Student: The target is immunity protein 10 of a Saccharothrix polymorphic toxin system: MVEVTARYFRFVEDEDDEVLEAGFAETEDGTGFVLLIQRSLYEPEEQEVRLGMDTYCLVSGGQSIYGGLRRAIRLDQGLDLTLSSEAAELLELPVDLQVRLDGQVAAAAEVLDALPRIVMWGREEERPELLGFDDGRSQDRPT

The starting binder is a nanobody: DVQLQASGGGSVQAGGSLRLSCVASQNLSIFVILGWYRQVPGSQRERVALIRHGRASYAGSVEGRFTISRDNAKNSIYLQMNNLKPEDSAVYYCRARYFPEYWGQGTQVTVSS

The two are predicted to dock like this:
């Protein structure tokens, strides 16, 4: 299992880019480890559904993939992620990734609090198991 | 640190075409959100075109007339503008976003009727 460090955190509801985004970065300028998790602000149209774009998107290293998060475990100072083999290969990340949260506690908490809104949206088969996000219960009520 | 240099603006008669370019000082390939925005003095900046996750989208007022593209080998973002109208006159800004975001300095487009 490989550990990375995130020191910068961003939750954005961006109407201009039409995205909800949870961002984790090792450096402020985006060198080193970066993981963005994004979803559309709007319901996908029929063409987007046919193309598989009706789920969140994982972004790292200039690559992106729709879906592919299988599990996320929220810890006091960490976030443990399990990726599909396809997502891990494309993003050049390990299947089991430990993210150490080494930054401002309030900013990290804001991003982690928003994560269910992003990853529990869209196609049900892509929705990850979430642990530790609401007193140890999984999110199971998408809107 | 990344710098974006916008160019290609100018004056053109209505119905004409222009191609805007935006050159990044470093590897453009890491950016997954790229866009062109425009602003008329005294107004809010508006989105014109966006590439997000490899997919282009456009403001309704320019759809069918404008095309956004990227060329990672040249570290460049382009906006091809066809059938220009006087209401397209504005300063056009490019934007590249990954974790941080960067803006170009702008390039003026003026369309005469």
């Amino acid at each position: 299992m490989v550990e990375v460090t995130a020191r910068y955190f961003r939750f954005v509801e961006d109407e201009d880019d039409e995205v909800l985004e949870a961002g984790f970065a090792e450096t402020e300028d985006g060198t080193g480890f970066v993981l963005l998790i994004q979803r559309s602000l709007y319901e996908p149209e029929e063409q987007e559904v046919r193309l598989g774009m009706d789920t969140y998107c994982l972004v790292s290293g200039g690559q992106s993939i729709y879906g592919g998060l299988r599990r996320a475990i929220r810890l006091d100072q960490g976030l443990d992620l399990t990726l599909s083999s396809e997502a891990a290969e494309l993003l050049e990340l390990p299947v089991d990734l430990q993210v150490r949260l080494d930054g401002q506690v309030a900013a990290a908490a804001e991003v982690l609090d928003a994560l269910p809104r992003i990853v529990m949206w869209g196609r049900e088969e892509e929705r990850p198991e979430l642990l530790g996000f609401d007193d140890g219960r999984s999110q199971d009520r998408p809107t | 640190d990344v710098q974006l240099q916008a160019s290609g603006g100018g004056s053109v008669q209505a119905g004409g075409s222009l191609r805007l370019s935006c050159v990044a000082s470093q590897n453009l390939s890491i950016f997954v959100i790229l866009g062109w925005y425009r602003q008329v003095p005294g107004s809010q900046r508006e989105r014109v075109a966006l590439i997000r996750h490899g997919r282009a989208s456009y403001a309704g007022s320019v759809e069918g007339r404008f095309t956004i593209s990227r060329d990672n080998a040249k570290n460049s973002i382009y906006l091809q503008m066809n059938n220009l109208k006087p209401e397209d006159s504005a300063v056009y800004y490019c934007r590249a976003r990954y974790f941080p975001e960067y803006w170009g300095q702008g390039t003026q487009v003026t369309v005469s009727s």

Where do they meet?

Tutor: On the target's strands and neighbouring loops, including an acidic stretch from D14 to E18 and the hydrophobic V34, L36 and V59. Numbering is sequential along each chain, not by an antibody scheme. All structures and outcomes here come from computation, not experiment.

Student: What does the first step, I30→L/H53→N, do?

Tutor: The modelled interaction gets stronger, so this becomes the reference, the design that further replacements build on and are compared with. In CDR1, L30 rests against target G61, where I30 only grazed target G62. In CDR2, N53 keeps histidine's hydrogen bond to target Q38 and trades target Y66 for S64. Either replacement could be responsible.

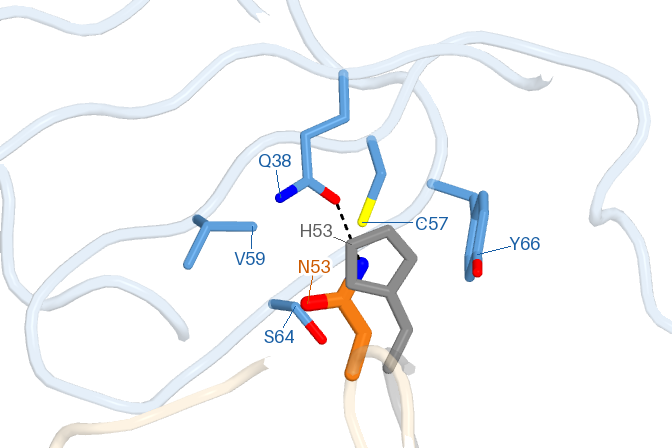
Binder H53→N beside target Q38, C57, S64 and Y66, with the old side chain gray, the new one orange and target residues blue. The close-ups each come from a single predicted structure, whose polar contacts are dashed; the description keeps to bonds found in a majority of the models.

Student: And V32→T/F99→I?

Tutor: That is a far poorer predicted binder. In CDR3, F99 lay across target Y8 to R10, G23 to A25 and V34; isoleucine keeps only a backbone hydrogen bond to target R10. In CDR1, T32 loses valine's packing against target V59 and G62, and the binder shifts. Losing the broad ring is a plausible cause.

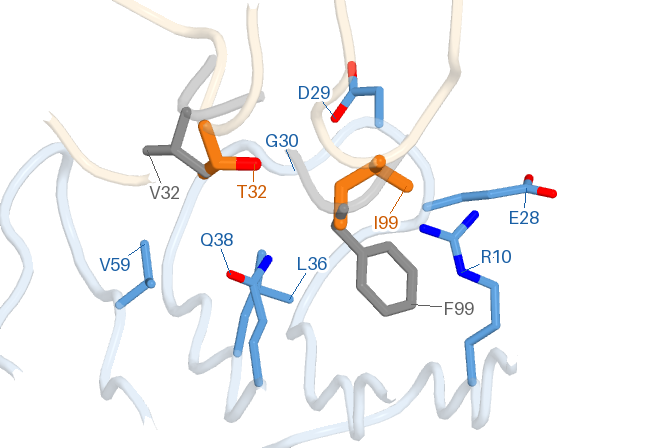
Binder V32→T/F99→I with target R10, D29, L36 and V59.

Student: What about V32→N/A56→I?

Tutor: It is superior by the score and becomes the reference. N32 still meets target V59, and its amide adds a hydrogen bond to target Q38 that valine's side chain cannot make. That may explain the gain, though an indirect effect of CDR2 position 56, without lasting contact before or after, remains possible.

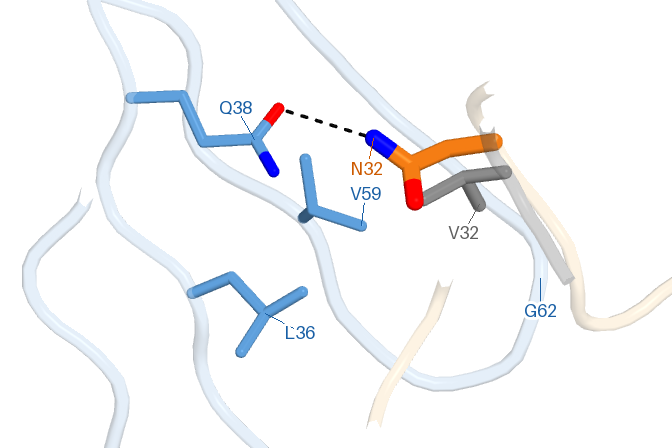
Binder V32→N with target L36, Q38, V59 and G62.

Student: How does R52→L/P100→A fare?

Tutor: The modelled interaction gets weaker. In CDR2, R52 bonded to the backbone of target D17 and E18 and paired with E18's charge; leucine simply leans on target V19. In CDR3, alanine touches target D29 as proline did. The contacts don't settle which replacement costs more.

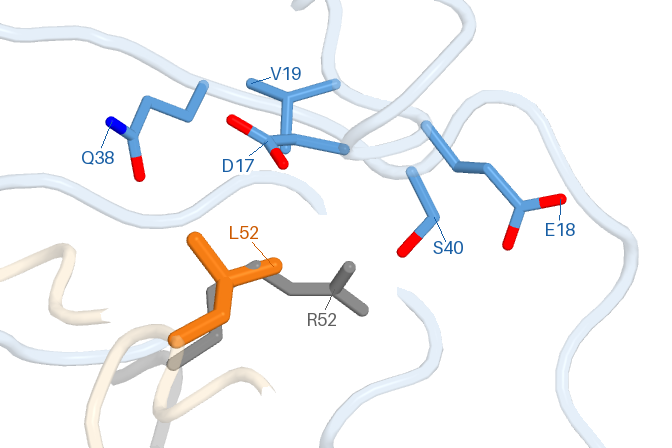
Binder R52→L with target D17, E18 and V19.

Student: What comes of N32→V/R97→K/Y98→D?

Tutor: It is far inferior by the score. In CDR3, Y98 covered target V34, L36 and V59 and hydrogen-bonded to the target's G61 backbone. Aspartate hardly reaches that hydrophobic patch, which probably disfavors a charge. K97 keeps arginine's salt bridge to target E21 but not those to D14 and D17, and V32 gives up the bond to target Q38.

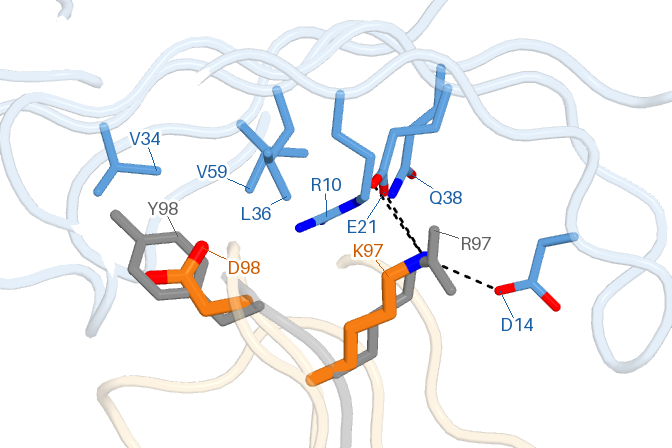
Binder R97→K/Y98→D with target D14, E21, V34, L36 and V59.

Student: And N32→Q/I33→L?

Tutor: This makes a poorer predicted binder. Q32 stays against target V59 but loses the bond to Q38, perhaps because the longer side chain misplaces its amide. Next door in CDR1, L33 retains isoleucine's contact with target D17 but not V19.

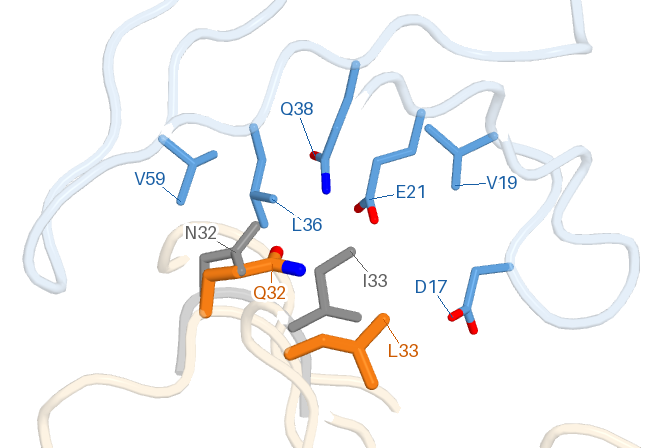
Binder N32→Q/I33→L with target D17, V19, Q38 and V59.

Student: What happens with L50→V/Y102→W?

Tutor: The modelled interaction weakens. In CDR2, L50 sat against target D17, which the shorter valine scarcely reaches. In CDR3, Y102 only brushed target D29, and tryptophan finds no stable partner, so it seems nothing repays the lost packing.

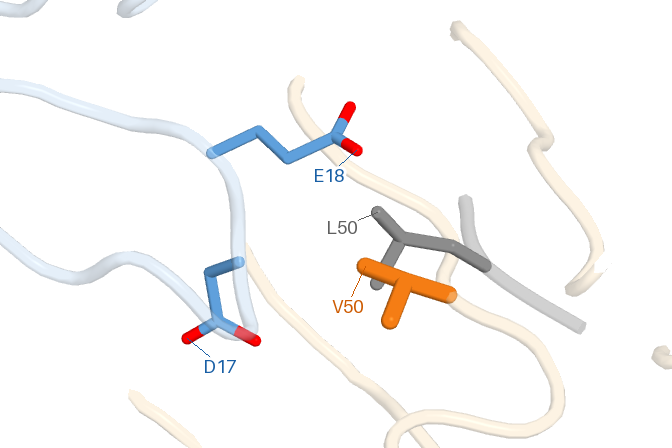
Binder L50→V with target D17 and E18.

Student: How about N32→F/R95→V/Y98→H?

Tutor: It is a far poorer predicted binder. Its placement is too uncertain for new contacts to be described. The replacements remove the amide bonded to target Q38, the CDR3 arginine paired with target D14 and D17, and the tyrosine on the hydrophobic patch, but their effects can't be separated.

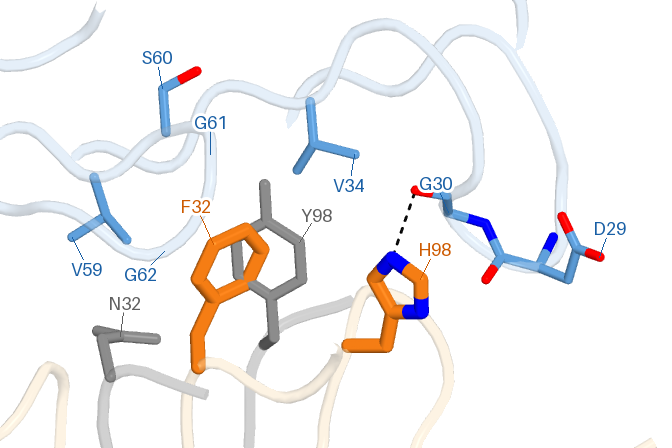
Binder N32→F/Y98→H with target V34, V59, G61 and G62.

Student: And S29→I/N53→D?

Tutor: That is inferior by the score. CDR1 position 29 only skims target G62 either way. D53 hydrogen-bonds to target S64 and Y66 but gives up asparagine's contacts with target Q38 and C57. An added negative charge may also suit this acidic target poorly.

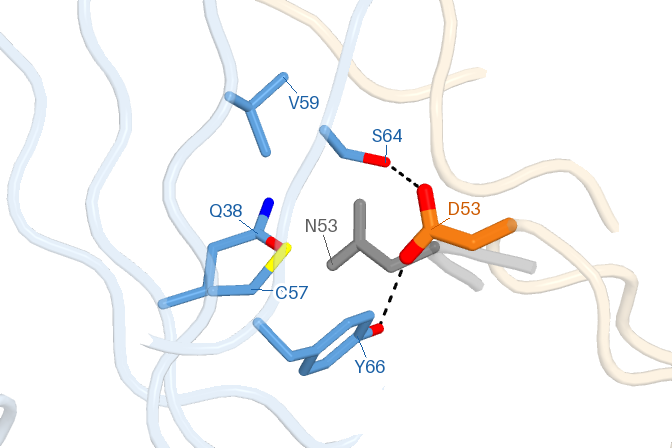
Binder N53→D with target Q38, C57, S64 and Y66.

Student: What does Y98→F/F99→I give?

Tutor: A much weaker modelled interaction. Lacking the hydroxyl, F98 loses the bond to the target's G61 backbone, and it also leaves target R10 and V59. I99 holds target A25 and L36 but no longer reaches Y8 or V34. Both losses may matter.

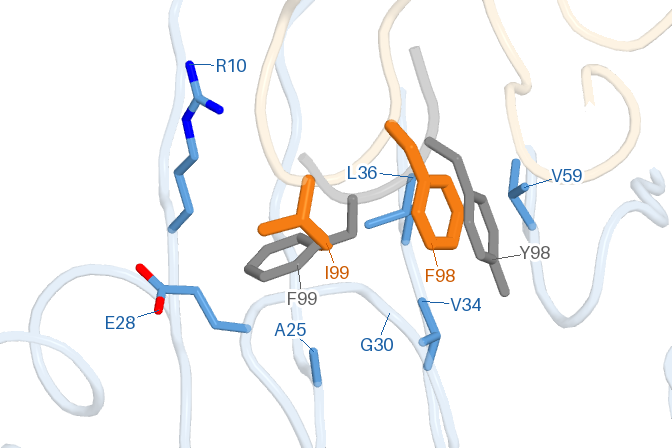
Binder Y98→F/F99→I with target R10, A25, V34, L36 and V59.

Student: And S29→A/F99→W/P100→V?

Tutor: This is a better predicted binder and the new reference. W99 keeps phenylalanine's partners, spreads onto target F9, G23, F24, D29 and G30, and hydrogen-bonds to the target's E28 backbone. A29 still skims target G62, and V100 still meets target D29. The larger ring, with its NH donor, is the likeliest contributor, though it isn't tested alone.

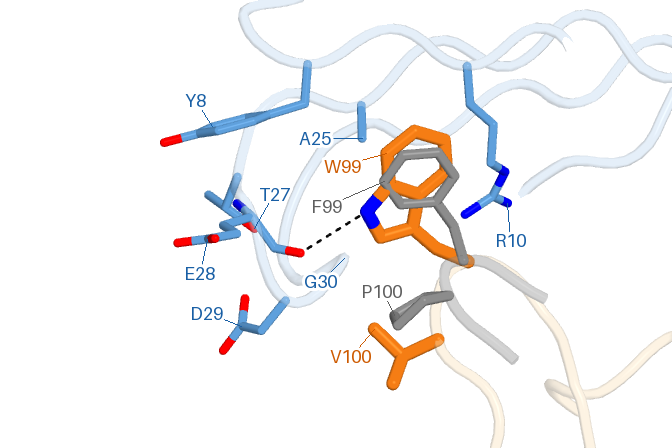
Binder F99→W/P100→V with target Y8, R10, A25, E28 and D29.

Student: How does L30→I/V100→L do?

Tutor: It is about level by the score, so the reference stays. Position 30 still rests on target G61 and position 100 on target D29. These loop contacts appear to tolerate different aliphatic shapes.

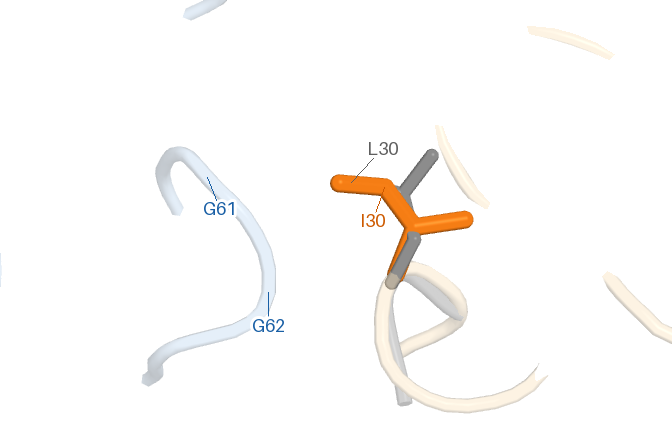
Binder L30→I with target G61 and G62.

Student: What about R52→I/V100→T?

Tutor: The modelled interaction is essentially unchanged, and neither replacement is kept. I52 stays against target V19 but loses arginine's bonds to the target's D17 and E18 backbone. T100 swaps packing against target D29 for a hydrogen bond to its backbone. Either the arginine's bonds are dispensable here or threonine compensates.

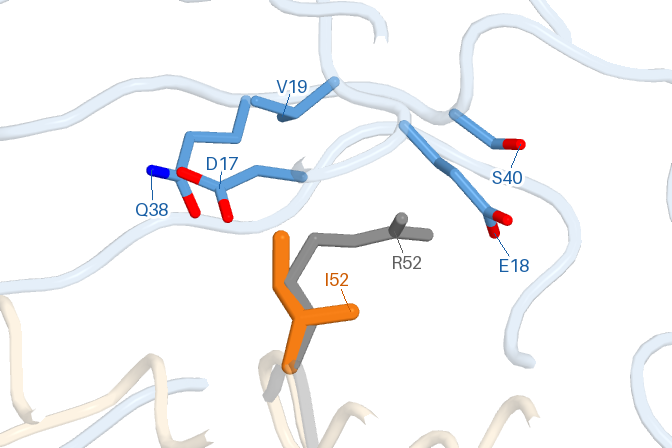
Binder R52→I with target D17, E18 and V19.

Student: And R52→D/Y98→F?

Tutor: The design is far inferior by the score. D52 leaves target D17, E18 and V19, plausibly repelled by the acids, and makes a backbone hydrogen bond to target Y66. F98 keeps tyrosine's packing but loses the bond to target G61. That again suggests the hydroxyl matters, although the charge reversal could account for much of the drop.

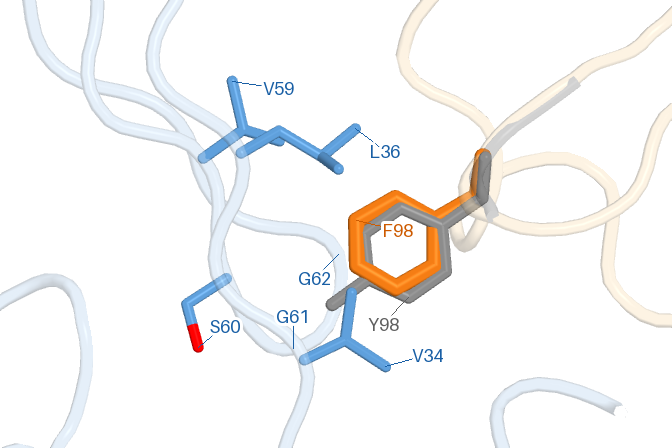
Binder Y98→F with target V34, L36, V59, S60 and G61.

Student: What follows from N32→L/S57→A/R97→F?

Tutor: The modelled interaction gets much weaker. F97 lies against target R10 and E21, ending arginine's like-charge encounter with the former but also its salt bridges to target D17 and E21. L32 touches target Q38 without bonding to it, and A57 in CDR2 loses a marginal contact with target E18. Nonpolar packing seems a poor substitute for these polar pairings.

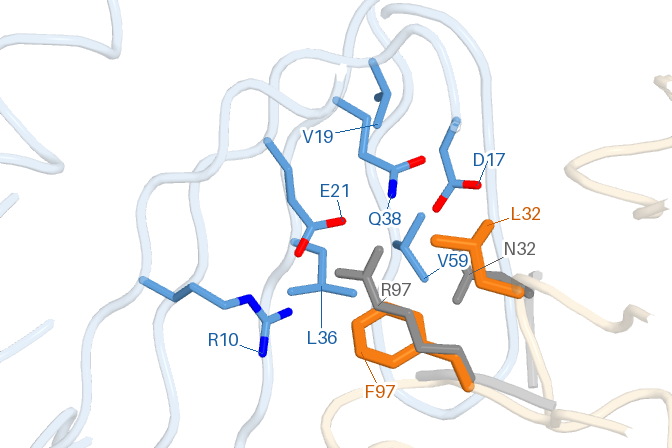
Binder N32→L/R97→F with target R10, D17, E21 and Q38.

Student: And A29→S/L30→I/L34→V?

Tutor: It is a comparable predicted binder, so the reference stands. These CDR1 replacements leave the contacts as they were: position 29 grazes target G62, position 30 meets target G61, and binder position 34 has no consistent partner.

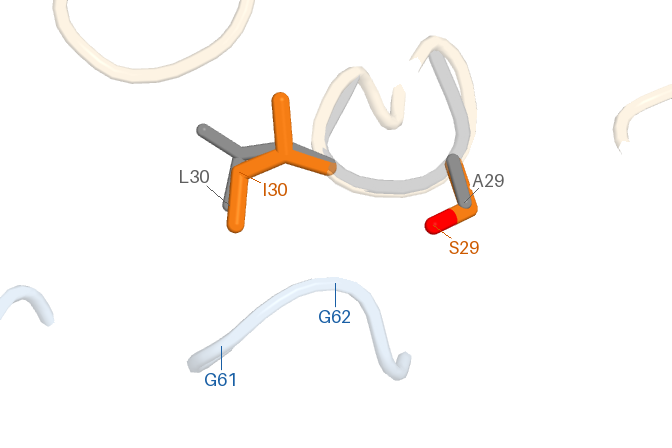
Binder A29→S/L30→I with target G61 and G62.

Student: How does N53→Y/Y98→H turn out?

Tutor: It is a much poorer predicted binder. H98 only brushes target R10 and L36, losing tyrosine's packing and its bond to target G61. Y53 gains a hydrogen bond to target E21, but neither it nor binder N32 now bonds to target Q38. The bulky ring may disturb that polar cluster while histidine underfills the hydrophobic patch.

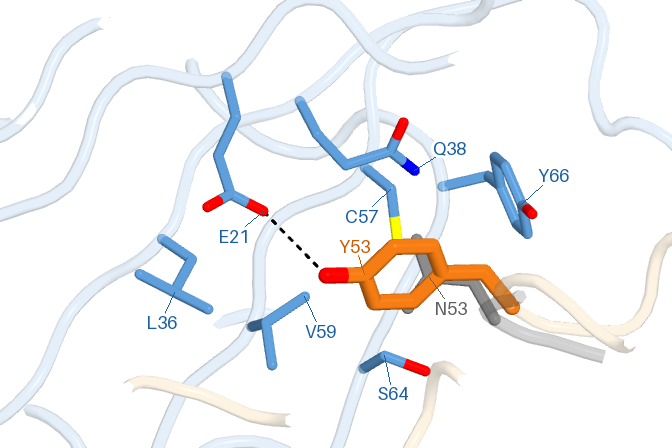
Binder N53→Y with target E21, Q38, C57, V59 and Y66.

Student: And R55→H/W99→F?

Tutor: That is inferior by the score. In CDR2, H55 keeps contact with target M53 but loses arginine's salt bridges to target E18 and E48. F99 gives up tryptophan's bond to target E28 and its packing against target D29, G30 and L36. Lost charge and lost ring area could both contribute.

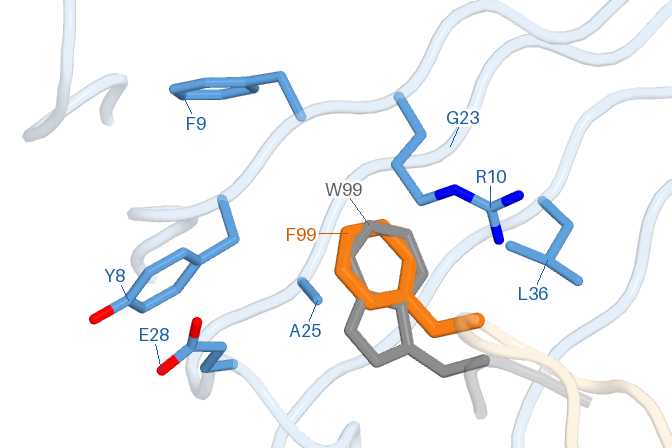
Binder W99→F with target Y8, R10, A25, E28 and L36.

Student: Which design comes out best overall?

Tutor: The one carrying S29→A/I30→L/V32→N/H53→N/A56→I/F99→W/P100→V. It is a far better predicted binder than the start, with a confidently modelled interface. Its sequence is: DVQLQASGGGSVQAGGSLRLSCVASQNLALFNILGWYRQVPGSQRERVALIRNGRISYAGSVEGRFTISRDNAKNSIYLQMNNLKPEDSAVYYCRARYWVEYWGQGTQVTVSS

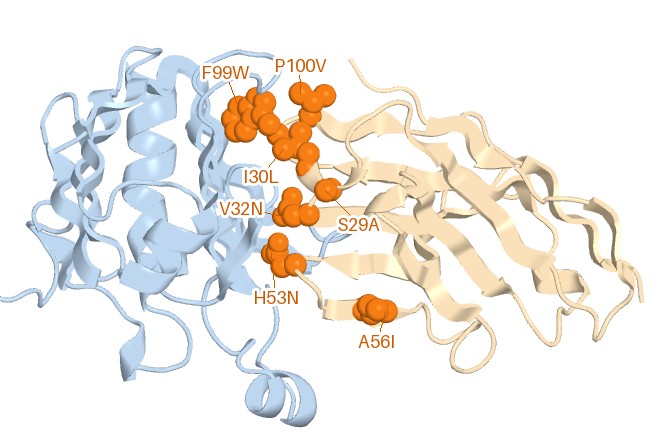
The whole final complex, with the target pale blue, the binder pale orange and side chains that differ from the start as orange spheres.

Student: So what does this target want from a binder?

Tutor: The replacements come in groups, so single-position lessons are inferences. The predictions favor an aromatic pair in CDR3: tyrosine at 98, covering target V34, L36 and V59 while bonding to the target's G61 backbone, and tryptophan at 99, spanning target Y8, R10 and A25 and reaching the target's E28 backbone. They favor short, neutral amides at binder 32 and 53, both bonded to target Q38. Arginines at 55, 95 and 97 match the target's acids, while binder I33 and L50 sit against target D17.

Binder positions 29, 30 and 100 look more permissive, and 52 can take isoleucine, at least alongside threonine at 100. The predictions disfavor designs that replace Y98, shrink position 99, put acids at 52 or 53, or trade the salt bridges and the bonds to target Q38 for plain hydrophobic contact.